# Editing an antibody Fv against a HicB-like antitoxin

The target is a HicB-like antitoxin domain-containing protein from Sphingomonadaceae.

Target sequence: MTHYIGVVHKDADSSYGIAFPDLPGCFSAGESLAELERNAIEALELFLDGEDVEAFPASDMTDIRAGLPEDDQGAMLMAVPFVRSGGRTVRVNFTVDAATLAAIDAAAKRRKLSRSAFLVSAAHNEMSGAH

Starting Fv, with the heavy chain (HC) and light chain (LC) each numbered sequentially: VH: DVKLVESGGGLVKPGGSLKLSCAASGFTFSSYSMSWVRQTPEKRLEWVAIINSDGSVSYYSDSVKGRFTISRDNAKNTLYLQMSSLKSEDTAMYYCTRVIRRSKDGDNAGYWGQGTSVTVSS VL: DIQMTQSPASLSASVGETVTITCRASGNINKYLAWYQQKQGKSPQLLVYNADNLADGVPSRFSGSGSGTQYSLKINSLQPEDFGSYYCQHYYLWSSTFGGGTKLEIK

The two are predicted to dock like this:
Amino acid sequence: MTHYIGVVHKDADSSYGIAFPDLPGCFSAGESLAELERNAIEALELFLDGEDVEAFPASDMTDIRAGLPEDDQGAMLMAVPFVRSGGRTVRVNFTVDAATLAAIDAAAKRRKLSRSAFLVSAAHNEMSGAH
Amino acid sequence: DVKLVESGGGLVKPGGSLKLSCAASGFTFSSYSMSWVRQTPEKRLEWVAIINSDGSVSYYSDSVKGRFTISRDNAKNTLYLQMSSLKSEDTAMYYCTRVIRRSKDGDNAGYWGQGTSVTVSS
Amino acid sequence: DIQMTQSPASLSASVGETVTITCRASGNINKYLAWYQQKQGKSPQLLVYNADNLADGVPSRFSGSGSGTQYSLKINSLQPEDFGSYYCQHYYLWSSTFGGGTKLEIK
């Protein structure tokens, strides 16, 4: 879970706004700070959808504060979480002999899982050392 | 291919109004912040306004604040600029732009339309 | 607002020369700076984004550098097609400004 630091402002007769120094062009708004936070989380998800998050490294709050222009030094900062919503489905291909595939399918069926769900479960078990 | 086509420019008297449009295609318009930039007859580039992807937030340069309104219709893939109280210094070529993003895959803005000309003259 | 000061305003150079154009920001823009080339009668075209990243299809003789408030565009071994106007732009936070431009002419 990564946190991006948002710079918050409020016009005298308007809602709250937020911009993200690490994400140029990512903006959101809300009528209250609670609404702003919810909308900002959605804005991060939309902005980063399909993006390589490593291309958008998150700065810590100290660096953001030190880098703000003089006119923005009084702005409130908000740490907004980005949670990559369960990964997008990616098509993969692999080669396996027919007898092994039949055994995989039989095992998946016993657990009431699709082939894909079974393979992902097995891989997770192996990565966690459950063998 | 990303395509931005501006329209609605023309000749208008000082104090008049004009609405610019920008038709977008070749990308998911609703996923991007959009901007207007103008180029004066002296060839200076001036940022005019920016609007976020769902249209909930807009920012303006000081020179147009209170006179211009940026808006978008994501169902029509169209960006707008409503200009009011026009002045001679608003005379420029107006470009629709997709806002620069810091994307590793190279889809980072650099797409400008061909522009639409606005002349404010008595 | 952050102001961009671009220099020089005009520059004459010969094919094969190396030139440098500079932009200074009135406040820290954290490398959120782009460089554009504009040829006569055309819209601006992105050359460099985020201070030092070449846009797709831009020749490697172009390079950007800088941080904080000081940024440069360098063009090595000028070619005939490089003559035109060059602009810097910051896009830090909710505002943007352009430099005044540099007209690069053949000597």
């Amino acid at each position: 879970m990564t946190h991006y630091i948002g710079v918050v402002h409020k016009d005298a007769d308007s809602s709250y706004g937020i911009a993200f120094p690490d994400l140029p062009g990512c903006f959101s708004a809300g009528e209250s700070l609670a609404e702003l936070e919810r909308n900002a989380i959605e804005a991060l998800e939309l902005f980063l959808d399909g993006e390589d998050v490593e291309a958008f490294p998150a700065s810590d709050m100290t660096d953001i504060r030190a880098g703000l222009p003089e006119d923005d030094q009084g702005a409130m900062l908000m740490a907004v979480p980005f949670v990559r919503s369960g990964g997008r489905t990616v098509r993969v291909n692999f080669t396996v002999d027919a007898a092994t595939l039949a055994a995989i399918d039989a095992a998946a069926k016993r657990r009431k899982l699709s082939r894909s769900a079974f393979l992902v479960s097995a891989a997770h078990n192996e990565m966690s050392g459950a063998h | 291919d990303v395509k931005l086509v501006e329209s609605g420019g023309g000749l208008v008297k000082p104090g008049g109004s004009l609405k610019l449009s920008c038709a977008a295609s070749g990308f998911t318009f609703s996923s991007y912040s959009m901007s207007w930039v103008r180029q004066t007859p002296e060839k200076r580039l001036e940022w005019v306004a920016i609007i976020n992807s769902d249209g909930s937030v807009s920012y303006y340069s000081d020179s147009v604040k209170g006179r211009f309104t940026i808006s978008r219709d994501n169902a029509k893939n169209t960006l707008y600029l409503q200009m009011s109280s026009l002045k001679s210094e608003d005379t420029a070529m107006y470009y629709c732009t997709r806002v620069i993003r810091r994307s590793k895959d190279g889809d980072n803005a650099g797409y400008w339309g061909q522009g639409t000309s606005v002349t404010v003259s008595s | 607002d952050i102001q961009m000061t671009q220099s020089p305003a005009s520059l004459s150079a010969s094919v094969g020369e190396t030139v440098t154009i500079t932009c200074r920001a009135s406040g820290n823009i954290n490398k959120y700076l782009a460089w554009y080339q504009q040829k006569q009668g055309k819209s601006p075209q992105l050359l460099v984004y985020n201070a030092d990243n070449l846009a797709d299809g831009v020749p490697s003789r172009f390079s950007g550098s800088g941080s904080g408030t000081q940024y440069s565009l360098k063009i090595n071994s000028l070619q005939p097609e490089d003559f035109g106007s060059y602009y810097c732009q910051h896009y830090y936070l909710w505002s943007s400004t352009f430099g005044g431009g540099t007209k690069l002419e053949i000597k």

Every structure and binding effect here comes from a computer's assessment of the interface, not from measurement.

Design 1. With HC N52S + S56W + R102Y, predicted affinity is lower than for the starting Fv. Originally, HC N52 lies against target F27 and hydrogen-bonds to its backbone, HC S56 grazes target A29, and HC R102 rests on target F56. The variant cannot be placed reliably, so its contacts are unknown. Serine may be too short to replace the asparagine's bond, though either new aromatic ring could also be responsible. The starting Fv remains the current lead.

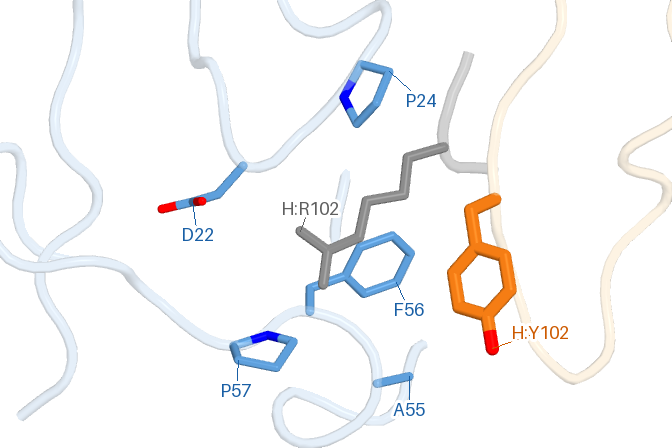
HC R102Y near target P24, A55 and F56, with the old side chain gray, the new one orange and target residues blue, as in all close-ups. Each close-up shows one of several predicted models, with close polar atoms joined by dashes; a bond that most other predictions lack is treated as absent in the text.

Design 2. HC I50L + I100A and LC Y32M together rank lower than the current lead. The HC contacts change little: L50 still meets target F27, and position 100 still only brushes target P24. LC M32 keeps the tyrosine's contact with P24 but loses both the packing against target P21 and the hydrogen bond to its backbone. Methionine has neither a flat ring nor a hydroxyl, making it the likeliest cause.

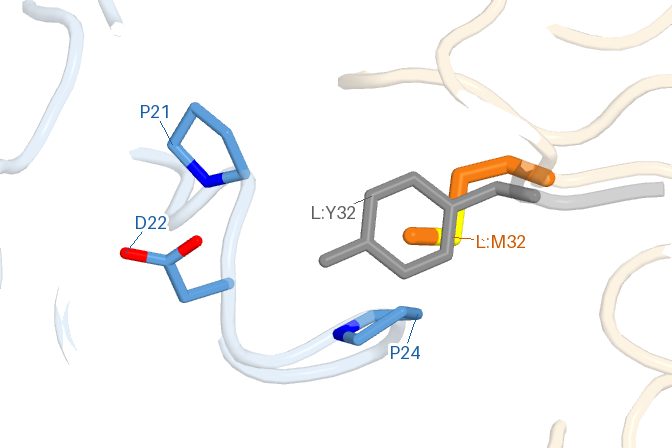
LC Y32M beside target P21, D22 and P24.

Design 3. For HC R102K and LC Y92G + W94V, predicted binding is much weaker. In the current lead, LC Y92 covers target P21 and P69, LC W94 spreads over target V7, H9, A19 and D72, and HC R102 meets target F56. The variant has no dependable pose. Trading large rings for glycine and valine probably removes too much contact surface.

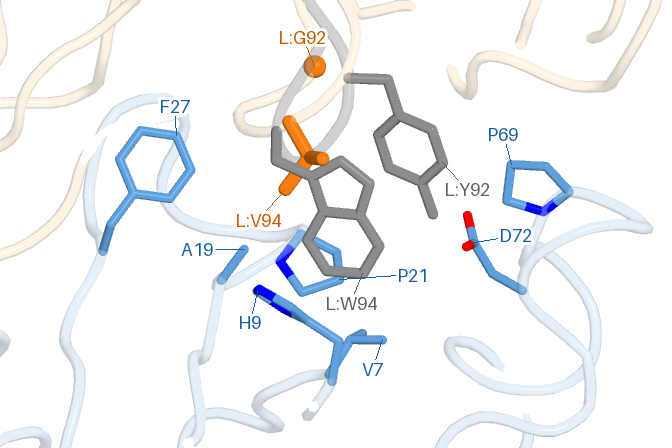
LC W94V + Y92G laid onto the earlier design's pose, with target V7, H9, A19, P21 and P69.

Design 4. HC R101L and LC Y32I + L93I decrease predicted affinity. HC R101 had formed a salt bridge with target E51 and a hydrogen bond to the backbone of target F47, and leucine can make neither. Isoleucine likewise cannot supply LC Y32's bond to target P21, and it branches differently from LC L93, which sat against target P21 and P69. The new pose is uncertain, so these explanations are inferences.

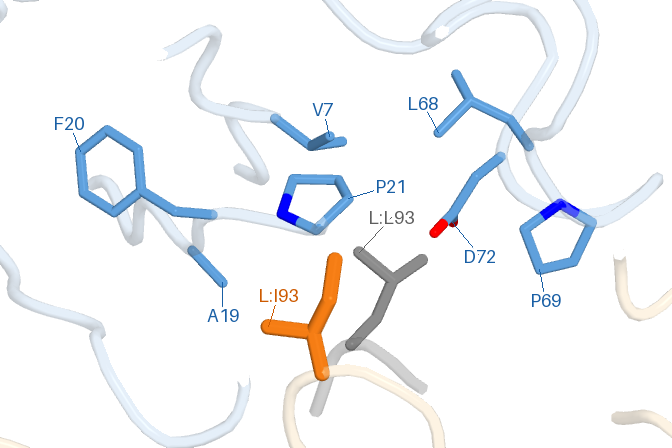
LC L93I among target V7, A19, P21 and P69.

Design 5. The combination of HC D105F and LC Y92R + L93F ranks lower. HC D105 had no consistent partner, whereas LC Y92 and L93 both lay against target P21 and P69. Proline rings pair well with aromatic faces, so a flexible, charged arginine may be a poor substitute for Y92. With the variant's placement unresolved, the phenylalanines cannot be cleared either.

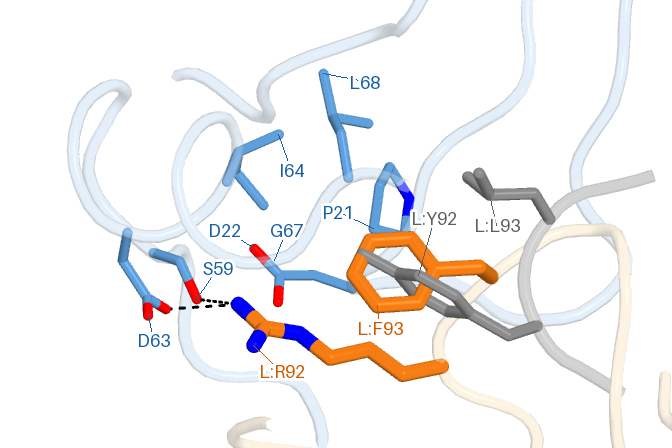
LC L93F + Y92R near target P21, I64, G67 and L68.

Design 6. With HC N52Y + V99L + D105H, predicted affinity decreases sharply. HC V99 had only skimmed target G25, and D105 had no steady contact, leaving N52 as the edited residue most engaged with the target. A tyrosine would struggle to reproduce its close bond to the target F27 backbone, although no trustworthy pose is available to check this.

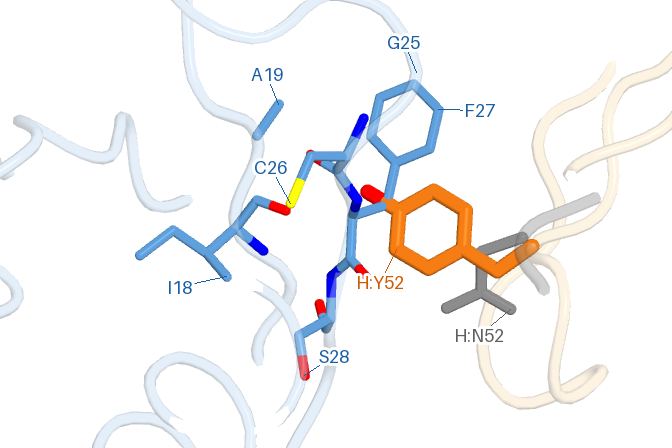
HC N52Y laid onto the earlier design's pose, beside target G25, C26, F27 and S28.

Design 7. For HC S31T + R101K and LC W94R, predicted affinity is higher. HC K101 keeps the salt bridge to target E51 and the backbone bond to target F47, and now also lies along E51 and target F56. LC R94 gives up the tryptophan's contacts with target V7 and A19, but stays against target H9 and forms a salt bridge with target D72. HC T31 touches target L46 as lightly as serine did, while HC S33 gains packing against target G25. The slimmer lysine and the new charge pair are both plausible contributors. This becomes the current lead.

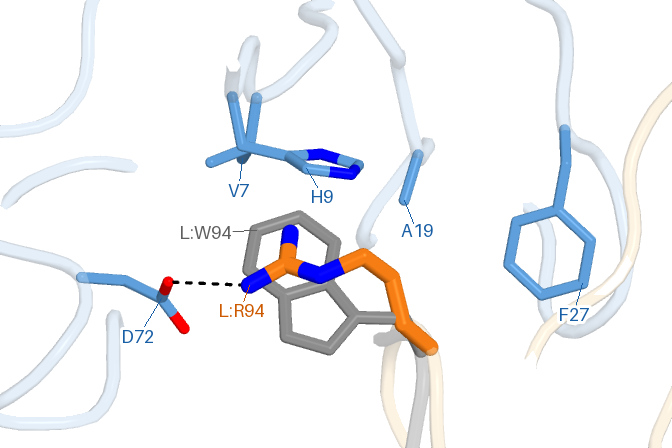
LC W94R with target V7, H9, A19 and D72.

Design 8. HC S53R and LC Y92R + R94S rank far lower than the current lead. HC S53 had nestled against target L46, a hydrophobic neighbor that may not welcome a long, charged side chain. LC position 92 again loses its ring over target P21 and P69, and serine at LC 94 is probably too short to reach target H9 or D72. The modelled pose is too doubtful to separate these effects.

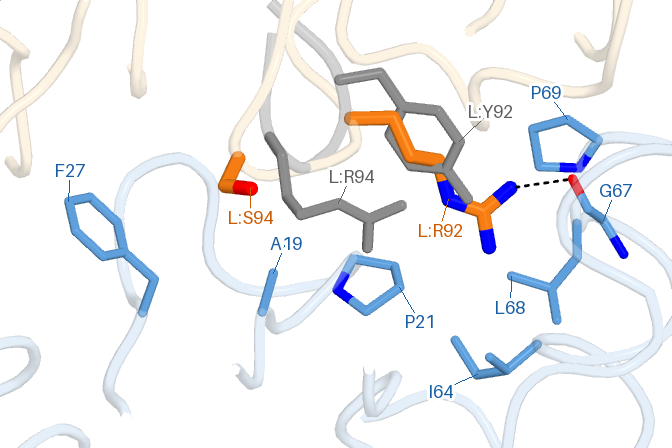
LC Y92R + R94S near target A19, P21, F27 and P69.

Design 9. HC R102P + D107G makes predicted binding stronger. Where HC R102 touched target F56, proline sits against target P24. HC S103 takes up the F56 contact, and HC K104 settles against target A55 with a backbone-to-backbone hydrogen bond. Position 107 has no lasting contact before or after, so the gain may come from reshaping the CDR-H3 loop, with proline restricting the backbone and glycine allowing it to turn. The design improves despite losing the salt bridge from LC R94 to target D72, the bond from HC Y59 to target H9, and LC L93's contact with target P69. It is the new current lead.

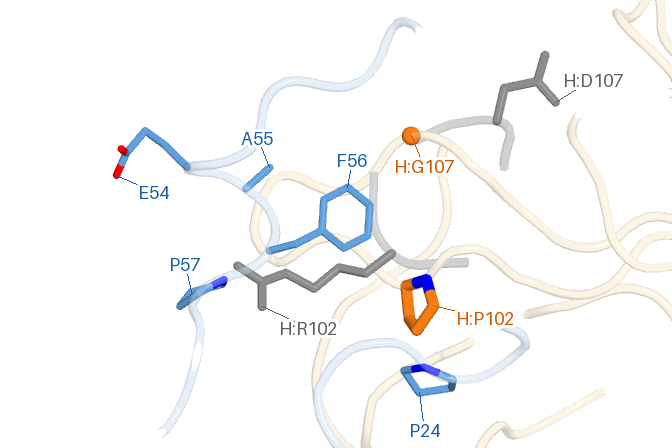
HC R102P + D107G with target P24, A55, F56 and P57.

Design 10. With HC I50L + S56Y and LC N30K, predicted affinity is much lower. LC K30 swaps the asparagine's contact with target G67 for a salt bridge to target D22, and LC R94 regains its bridge to target D72. HC L50 stays on target F27, and HC Y56 just reaches target A29 and N39. In CDR-H3, however, HC K101 and S103 leave target F56, and HC K104 loses its backbone bond to target A55. Exposed salt bridges compete with water, and these apparently cannot make up for the loop's looser fit.

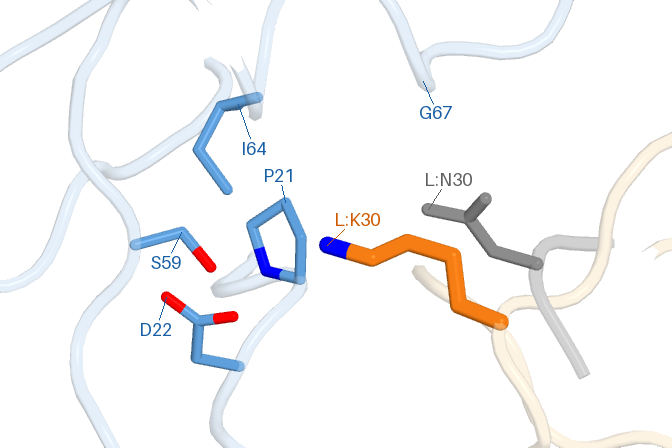
LC N30K near target P21, D22 and G67.

Design 11. HC N52I + S56D brings a large decrease in predicted affinity, and the complex can no longer be modelled with confidence. Isoleucine has no polar group to continue HC N52's hydrogen bond to the target F27 backbone, while HC S56 had no regular contact to lose. Serine, tyrosine and isoleucine at 52 have now all appeared in lower-ranking designs, suggesting that asparagine matters, though it is never edited alone.

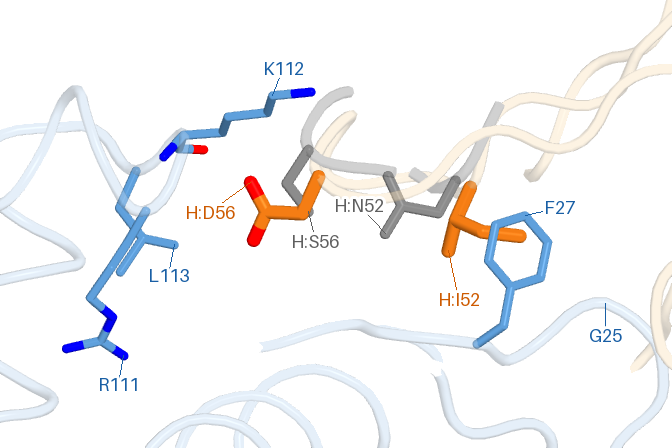
HC N52I + S56D laid onto the earlier design's pose, with target G25, F27, R111 and K112.

Design 12. For HC G55L + D105F and LC Y91R, predicted binding is far weaker. In the current lead, HC G55 makes no steady contact, HC D105 touches target A55 close to the like-charged target D52, and LC Y91 rests against target P24. Any relief from removing that repulsion may be outweighed by putting a charge beside P24 or by constraining the CDR-H2 backbone at 55. No reliable pose emerges to settle it.

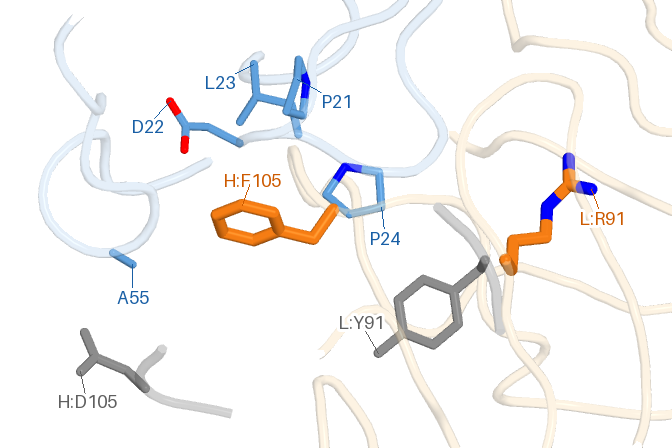
HC D105F and LC Y91R laid onto the earlier design's pose, near target P21, P24 and A55.

Design 13. With HC I100F + S103T and LC S96W, predicted affinity increases. LC S96 had no stable contact, but tryptophan reaches target P24 and G25, where glycine's lack of a side chain leaves room for a broad ring. HC F100 still only grazes P24, and HC T103 keeps the contacts with target A55 and F56. Elsewhere, LC Y92 extends to target G67 and L68, LC R94 hydrogen-bonds to target H9, and HC D105 moves away from target D52 and A55. LC Y32 loses its bond to target P21, so that bond seems dispensable. The tryptophan is the most direct explanation for the gain, and all three edits carry into the new current lead.

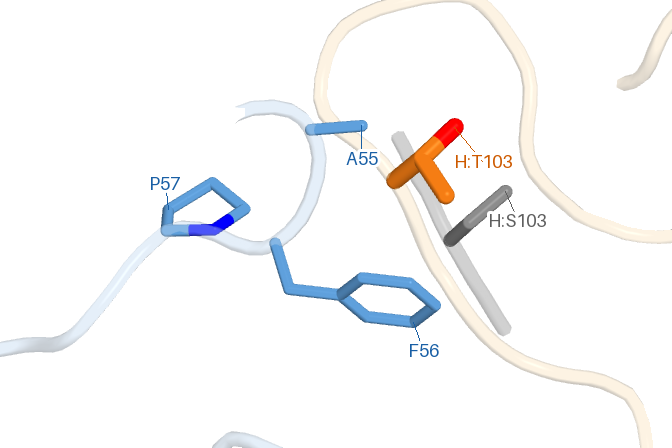
HC S103T against target A55, F56 and P57.

Design 14. HC Y32F + V57P and LC R94Y rank much lower. LC Y94 touches target H9, A19 and F27 but lacks the arginine's hydrogen bond to H9. HC P57 adds target A29 to valine's contacts, and HC F32 loses a faint contact with target E51. Nearby, packing disappears between HC S33 and target G25, HC N52 and target F27, and HC S53 and target L46, while HC D54 approaches the like-charged target E42. Proline may distort CDR-H2, at a cost not repaid by a new salt bridge from HC K65 to target D11 or by LC Y32's restored bond to target P21.

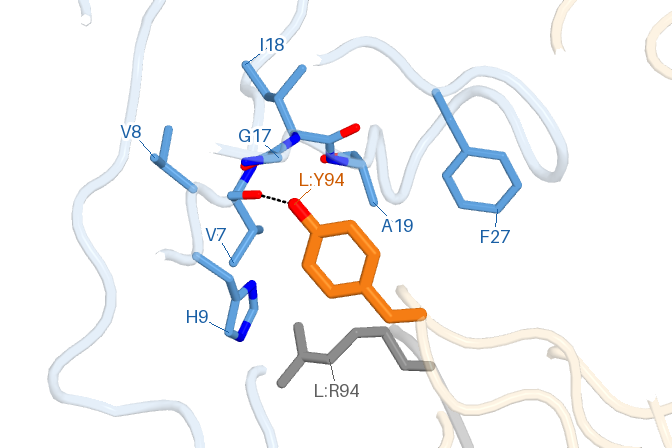
LC R94Y beside target H9, A19 and F27.

Design 15. LC Y32W + Y91S + Y92L decreases predicted affinity steeply. These tyrosines had lined the target's proline-rich surface: Y32 on P21, Y91 on P24, and Y92 across P21, G67, L68 and P69, with a hydrogen bond to the G67 backbone. The variant's position is uncertain, but serine and leucine probably cover too little of this surface, and tryptophan may crowd it.

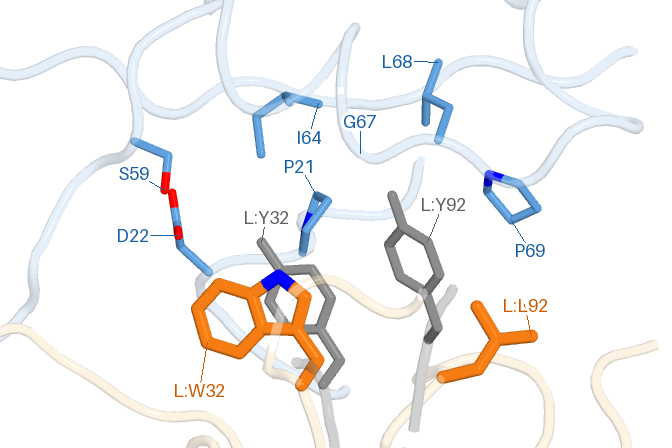
LC Y32W + Y92L laid onto the earlier design's pose, with target P21, G67, L68 and P69.

Design 16. With HC K101R + T103K, predicted binding is much weaker. HC R101 retains the links to target F47 and E51 but loses target F56, and HC K103 only skims target A55, where threonine had fitted against both A55 and F56. The pose shifts: HC P102 moves from target P24 to F56, HC K104 loses its backbone bond to A55, and HC S53 leaves target L46. Contacts gained from HC V57 to target A29 and HC Y59 to target H9 do not compensate. The larger side chains appear to unseat CDR-H3.

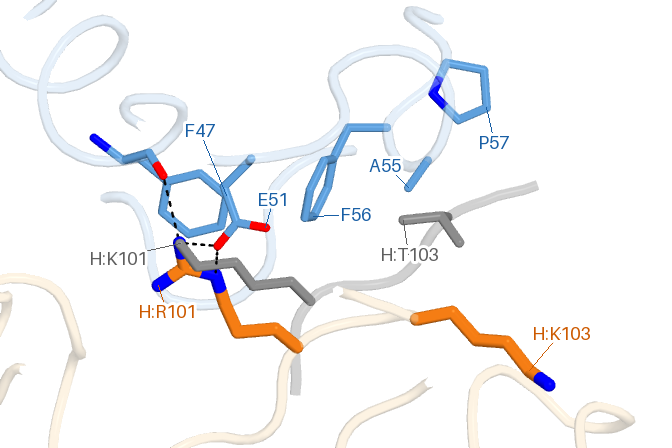
HC K101R + T103K with target F47, E51, A55 and F56.

The best overall is design 13, which ranks far higher than the starting Fv and has a confidently predicted interface. It carries HC S31T + I100F + R101K + R102P + S103T + D107G and LC W94R + S96W.

Final sequence: VH: DVKLVESGGGLVKPGGSLKLSCAASGFTFSTYSMSWVRQTPEKRLEWVAIINSDGSVSYYSDSVKGRFTISRDNAKNTLYLQMSSLKSEDTAMYYCTRVFKPTKDGGNAGYWGQGTSVTVSS VL: DIQMTQSPASLSASVGETVTITCRASGNINKYLAWYQQKQGKSPQLLVYNADNLADGVPSRFSGSGSGTQYSLKINSLQPEDFGSYYCQHYYLRSWTFGGGTKLEIK

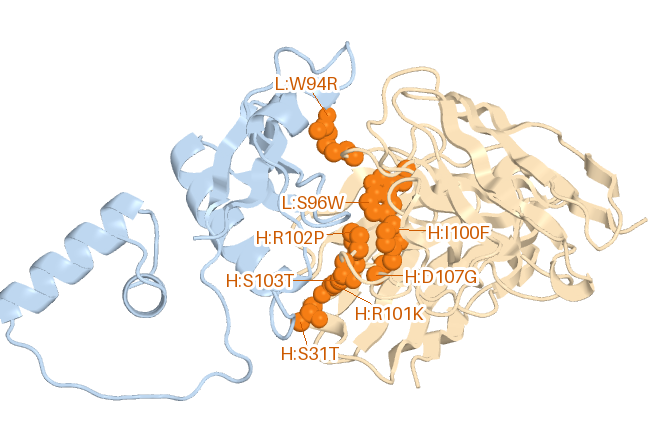
The whole final complex, with the target pale blue, the binder pale orange and side chains that differ from the start as orange spheres.

So what does this target want? Since the edits came in groups, the evidence for any single position is suggestive. The predictions favor aromatic rings over the target's prolines: tyrosines at LC 32, 91 and 92 for P21, P24 and P69, and tryptophan at LC 96 for P24 and G25. They also favor polar groups that meet the target's backbone, with HC S33 at G25, HC N52 at F27 and LC N28 at G67. HC I50, V57 and Y59 provide hydrophobic packing around target F27, and arginine at LC 94 offers a hydrogen bond to target H9.

In CDR-H3, the predictions favor lysine at 101 to engage target F47, E51 and F56, proline at 102 against target P24, and a small serine or threonine at 103, with the K104 backbone bonded to target A55. They disfavor replacing HC N52, stripping the LC tyrosines or exchanging them for arginine, enlarging HC 101 and 103 together, and gaining peripheral salt bridges at the expense of the close fit around target A55 and F56.